The binder covered a patch of human Neuralized-like protein 4 (NEURL4) made of beta strands and adjoining loops, where exposed hydrophobic side chains lay among polar and charged ones.

Target sequence: TLEFLENHGKNILLSNGNRTATRVASYNQGIVVINQPLVPQLLVQVRIDFLNRQWTSSLVLGVITCAPERLNFPASACALKRAAWLLRGRGVFHNGLKICEKFGPNLDTCPEGTILGLRLDSSGGLHLHVNGVDQGVAVPDVPQPCHALVDLYGQCEQVTIVNP

The starting design was a helical minibinder of 93 residues: SDALRLFFEARRIILEGGDPEEALKKAKEAFELFIKEGNLEFAAFTAVVIVELLKKLGKDPEEIKKWIEIAIELAEKAGNKLLVRIARKLEKE

Predicted structure:
């Protein structure tokens, strides 16, 4: 069963059998990681449950390739300088460096109810899904094993893992 | 889940400048459900929100004090240092 790991950002409370993550303070310290690595048959989906439009930036979505159970997370995902491929706004980032200016929708404008999905294809390409629609390959060859990561940043205060 | 839904309905009312009495009703309902579920962390956090609403509504200081003590007790039982700090800050305001 897909769950968020108990090792998470300091401002996160887990609920709903560890399938729901809520950021309860500030705008950061909101990194959560899915407990199972991505495999080609696995689509990891989260629904945006609650947004606070006071902030201008929103959640970050992506993968990490280091073992997440005892990792010390930074305040935000974009500060990860190793083993991270992230989708932020419209951009794709690798280890803090932007590698694509525009991919898929702008995550900063996704409304509540949006279901965001990540999966690997058979070639190791990382696909983004938005409300069930494959947006294509964001990152062509992600090393395995990797784990899906969500940073409940800024606007995004709650997400829930949902089944495809 | 019903608890989380009610909690965030109350949060939305607060953020959108809606009726704080309606938000308070929903928050108290969420609190009861979090207690029933054994979710001490969210019960404590919900109690913090209840205190803020009671203060905004100008409610009885004795009621406000009771809810502060509830928030602290639950945060301590949960062993959550962040929530303990948040709840104890309410005593100073």

Its first helix lay against target T22 and F50 and formed salt bridges with target E112 and E157, while helices 3 and 5 met around target L13. Every structure and outcome described here was computed rather than measured, so even the plausible ones remain predictions. Each mutant was made from the best design so far, called the parent, and compared with it.

## Mutant 1: positions 15 and 49

The mutations were L to E at position 15 and V to L at position 49. Binder L15, in helix 1, had rested against target F50 and N52, while V49, in helix 3, had no stable contact. Checked in silico, the pair looked like a downgrade and was dropped.

The binder shifted, its E15 hydrogen bonded to the backbone of target S26, and its R11 lost hold of target F50 and E157. Charging a hydrophobic contact may have unsettled helix 1, although neither mutation was tested alone.

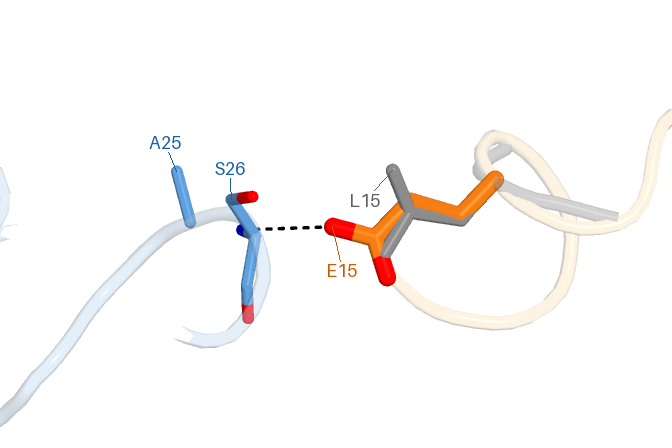
L to E at position 15, with the old binder overlaid on the new pose, the old side chain gray, the new one orange, and target A25 and S26 blue. Throughout, dashed lines are the polar contacts of just the one model drawn; the discussion ignores those that don't recur across predictions.

## Mutant 2: positions 7 and 15

L to E at position 15 was next paired with F to L at position 7, a helix 1 site with no lasting target contact. Carrying both, the binder was predicted to be severely impaired in binding, and the parent stayed.

No reliable bound arrangement emerged, so contacts could not explain the loss.

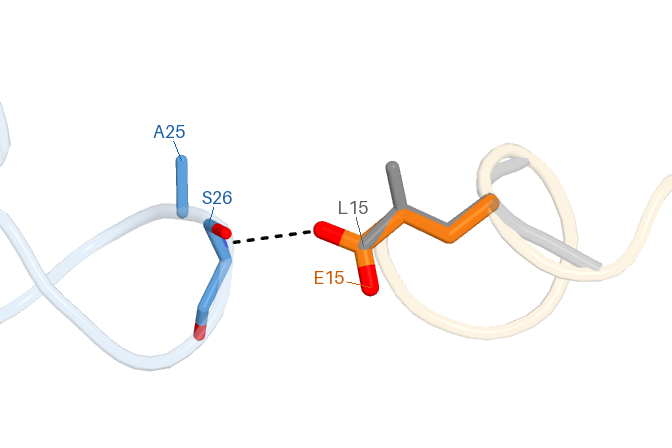
L to E at position 15 beside target A25 and S26, with the old binder overlaid on the new pose.

## Mutant 3: positions 4 and 82

This mutant combined L to F at position 4, in helix 1, with L to W at position 82, in helix 5. The leucines had touched target T20 and N11, respectively. After these mutations, the binder showed a large gain in predicted affinity and became the parent.

The binder settled differently, with its F4 against target F50 and its W82 only grazing target V24. Binder F8 now met target E157, and binder R11 met target V24. Aromatic packing at position 4 was a plausible cause, but its effect could not be separated from that of W82.

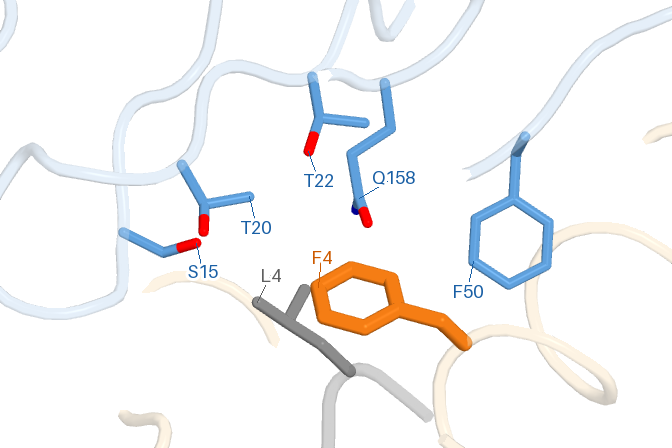
L to F at position 4, with target S15, T20, T22, F50 and Q158.

## Mutant 4: position 5

The sole mutation was R to Y at position 5, where the helix 1 arginine had just brushed target F50. In this binder, it sharply reduced predicted binding and was discarded.

The mutant could not be placed on the target with confidence, and so light an original contact did not explain the result.

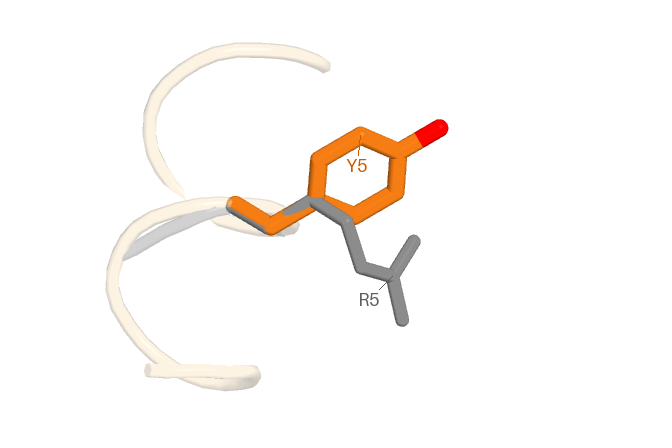
R to Y at position 5, with the old binder overlaid on the new pose and no target residue close enough to draw.

## Mutant 5: positions 4, 15 and 82

F to Y at position 4 came with L to E at position 15 and W to L at position 82. Binder F4 had leaned on target F50, binder L15 no longer held a contact, and binder W82 had skimmed target V24. In silico, the set looked like a slight downgrade and was not kept.

Binder Y4 retained target F50 and hydrogen bonded to target S15, but binder E41 left target L13, and binder R12 lost its bond to the target L51 backbone. These losses may have outweighed the new polar contacts.

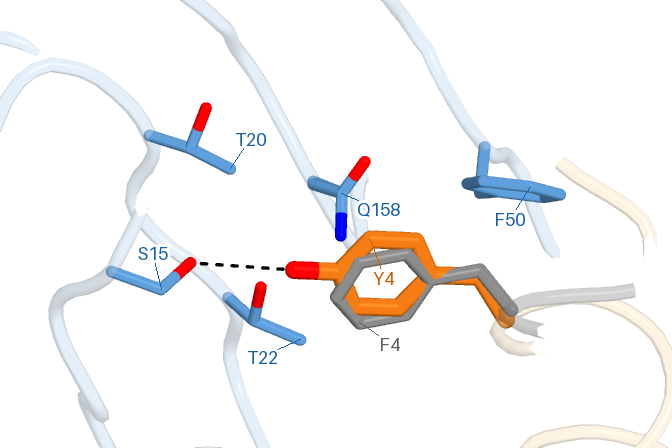
F to Y at position 4, with target S15, T20, T22, F50 and Q158.

## Mutant 6: position 49

V to M at position 49 lengthened a helix 3 side chain that had not engaged the target. With it, the binder was essentially unchanged in predicted binding, so the parent stayed.

The methionine found no partner either, and some helix 1 contacts lapsed without evident cost.

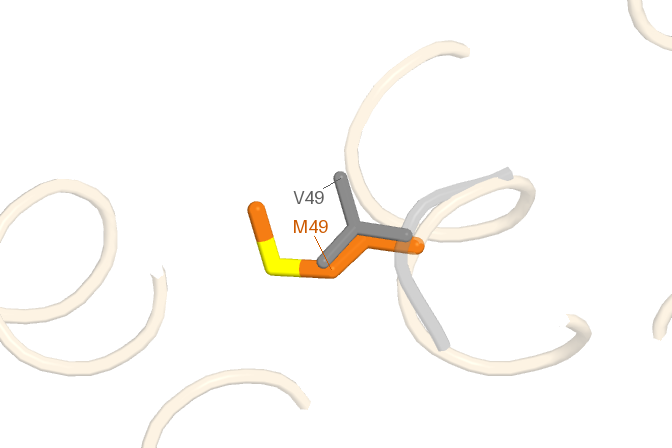
V to M at position 49, with no target residue near enough to show.

## Mutant 7: position 11

R to D at position 11 reversed a charge in helix 1. The arginine had hydrogen bonded to the backbone of target R23 and lain against target V24. Afterward, the binder showed a large loss in computed affinity, and R11 was retained.

The aspartate sat near target E157, and binder F45 and L83 lost contact with target L13. A short acid probably both lacked arginine's reach and repelled the glutamate.

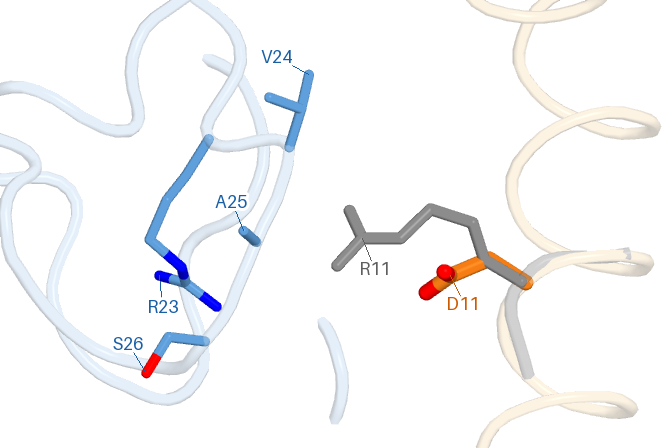
R to D at position 11, with target R23, V24, A25 and S26.

## Mutant 8: positions 15, 16 and 49

The mutations were L to E at position 15, E to R at position 16 and V to M at position 49. Of the old residues, only E16, in helix 1, had a steady contact, a hydrogen bond to target Q54. Together they greatly boosted predicted binding, and all were carried forward.

Binder R16 kept that bond, binder E15 lightly touched target N52, and binder R11 gained a hydrogen bond to the target S26 backbone. The rearranged charges may have suited helix 1, but that new bond had also appeared in mutant 5, so it could hardly explain the gain alone.

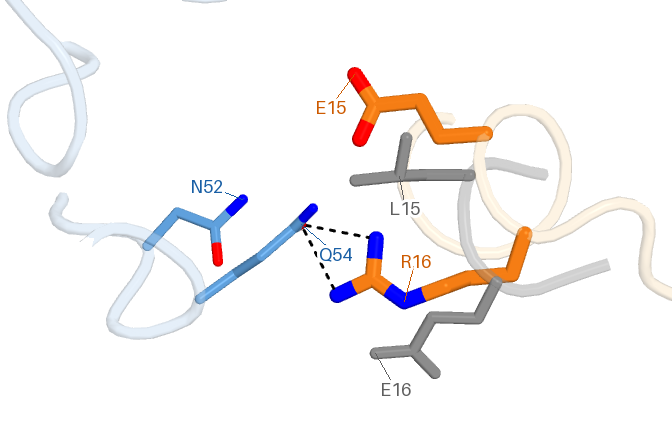
E to R at position 16 and L to E at position 15, with target N52 and Q54.

## Mutant 9: position 45

F to Y at position 45 added a hydroxyl to a helix 3 ring that had covered target L13 and V24. Checked computationally, it looked like a wash, and F45 stayed.

Tyrosine covered the same residues, suggesting that the ring did the work and the hydroxyl added little.

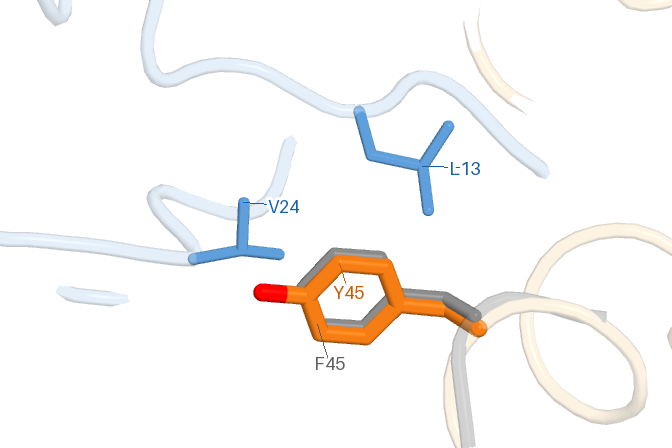
F to Y at position 45, with target L13 and V24.

## Mutant 10: positions 49 and 85

M to V at position 49 was joined by R to D at position 85, in helix 5. Neither old residue had a persistent target contact. Carrying the pair, the binder was slightly improved in modelled binding and became the parent.

Neither new residue engaged the target. Binder R11 gained a salt bridge with target E157, although binder E15 also drew near that acid and binder F8 left target T22. Any benefit was presumably indirect.

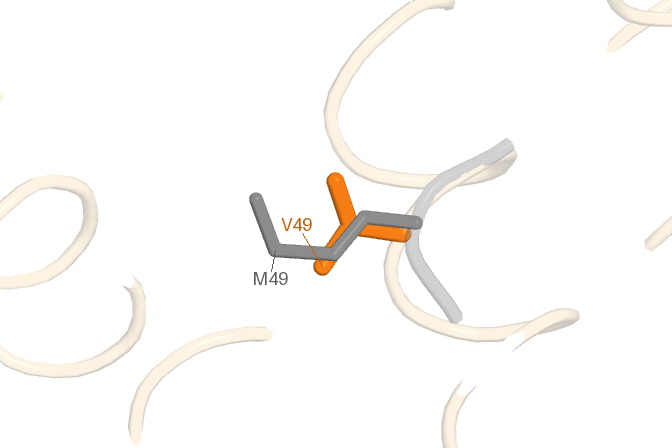
M to V at position 49, with no target residue within drawing range.

## Mutant 11: positions 16, 81 and 86

R to E at position 16 accompanied two helix 5 mutations, K to R at position 81 and I to L at position 86. None of these sites consistently touched the target in this parent. After the mutations, predicted affinity was on a par with that of the parent, which was kept.

The replacements made no stable contacts either, suggesting that binder R16 was dispensable at this stage.

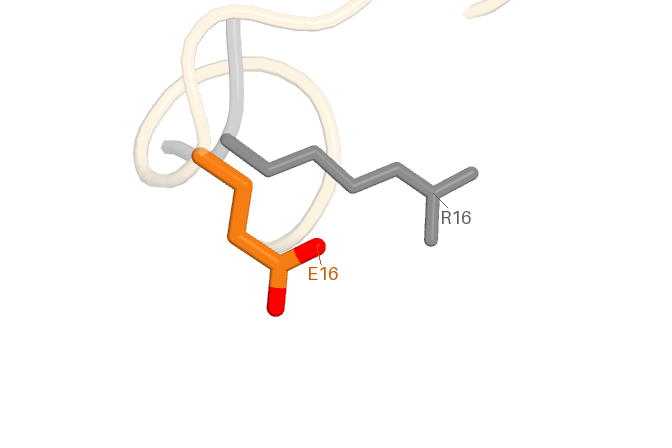
R to E at position 16, with no target residue close enough to draw.

## Mutant 12: positions 8, 45 and 80

This mutant carried F to Y at position 8, F to V at position 45 and N to F at position 80. Binder F8 had pressed against target F50 and E157, and binder F45 against target L13 and V24, while N80, in a binder loop, had grazed target L13. The combination strongly reduced predicted binding and was dropped.

No dependable pose was found. Altering two packed rings at once may have undermined the hydrophobic interface, though no single mutation could be blamed.

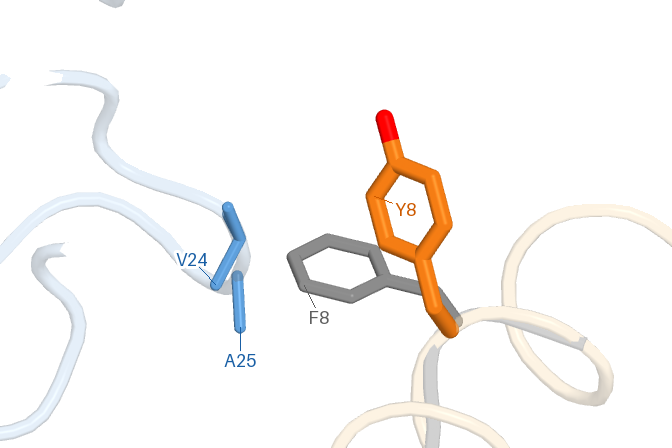
F to Y at position 8 near target V24 and A25, with the old binder overlaid on the new pose.

## Mutant 13: positions 11, 12 and 39

The mutations were R to W at position 11, R to Y at position 12 and N to L at position 39. Both helix 1 arginines had formed salt bridges with target E157, and binder loop residue N39 had brushed target S15. In silico, this looked like a major downgrade, and the parent stayed.

Binder W11 hydrogen bonded to the target V24 backbone, and binder Y12 to target E157 and the target L51 backbone, while binder L39 held no contact. These neutral bonds probably could not replace the salt bridges.

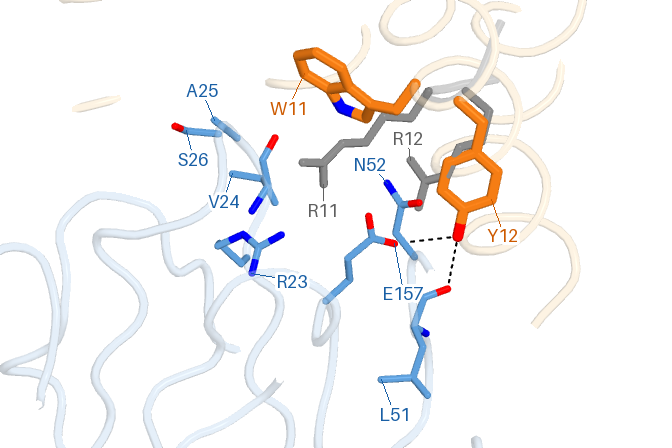
R to W at position 11 and R to Y at position 12, with target R23 through S26, L51, N52 and E157.

## Mutant 14: positions 83, 85 and 86

Helix 5 received L to I at position 83, D to E at position 85 and I to L at position 86. Only binder L83 had a steady partner, target L13. With these mutations, the binder was predicted to be impaired in binding, and they were not kept.

Binder I83 still touched target L13, and the other two remained unengaged, leaving the loss unexplained by contacts. Beta-branched isoleucine may have fitted the helix less well.

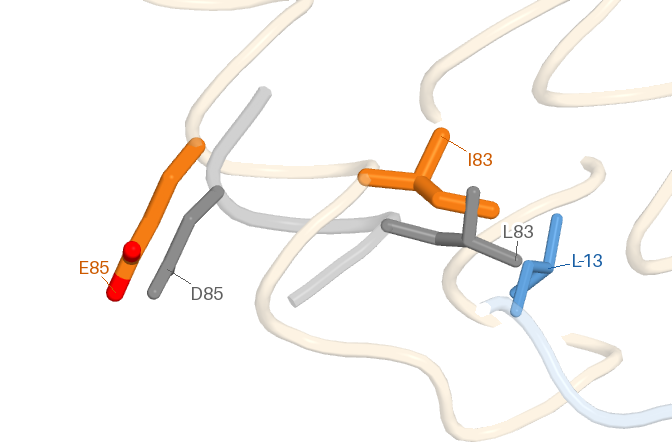
L to I at position 83 and D to E at position 85, with target L13.

## What the predictions favored

The best design overall was mutant 10: SDAFRLFFEARRIIERGGDPEEALKKAKEAFELFIKEGNLEFAAFTAVVIVELLKKLGKDPEEIKKWIEIAIELAEKAGNKWLVDIARKLEKE

It differed from the start by carrying F4, E15, R16, W82 and D85. It was predicted to bind far better, with a confidently modelled interface.

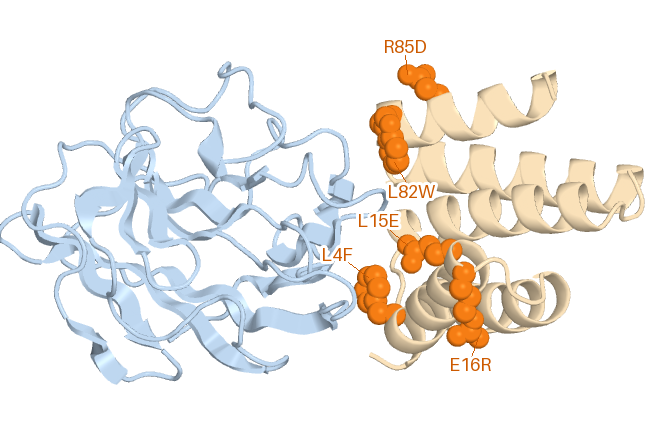
The whole final complex, with the target pale blue, the binder pale orange and the side chains that differ from the start as orange spheres.

The predictions favored a binder that covered two hydrophobic areas. Aromatic rings at binder positions 4 and 8 lay against target F50. Binder F42 and F45 covered target L13 and V24, with tyrosine tolerated at 45, and binder E41 and L83 also rested on target L13. Arginines at binder positions 11 and 12 supplied the reach and positive charge to pair with target E157.

The predictions argued against an acid at binder position 11 or tyrosine at 5. Less certainly, because other mutations came along, they disfavored swapping both interface arginines for aromatics, altering F8 while shrinking F45, and replacing L83 with isoleucine. Glutamate at binder position 15 appeared in both gains and losses, so its value seemed to depend on the surrounding design.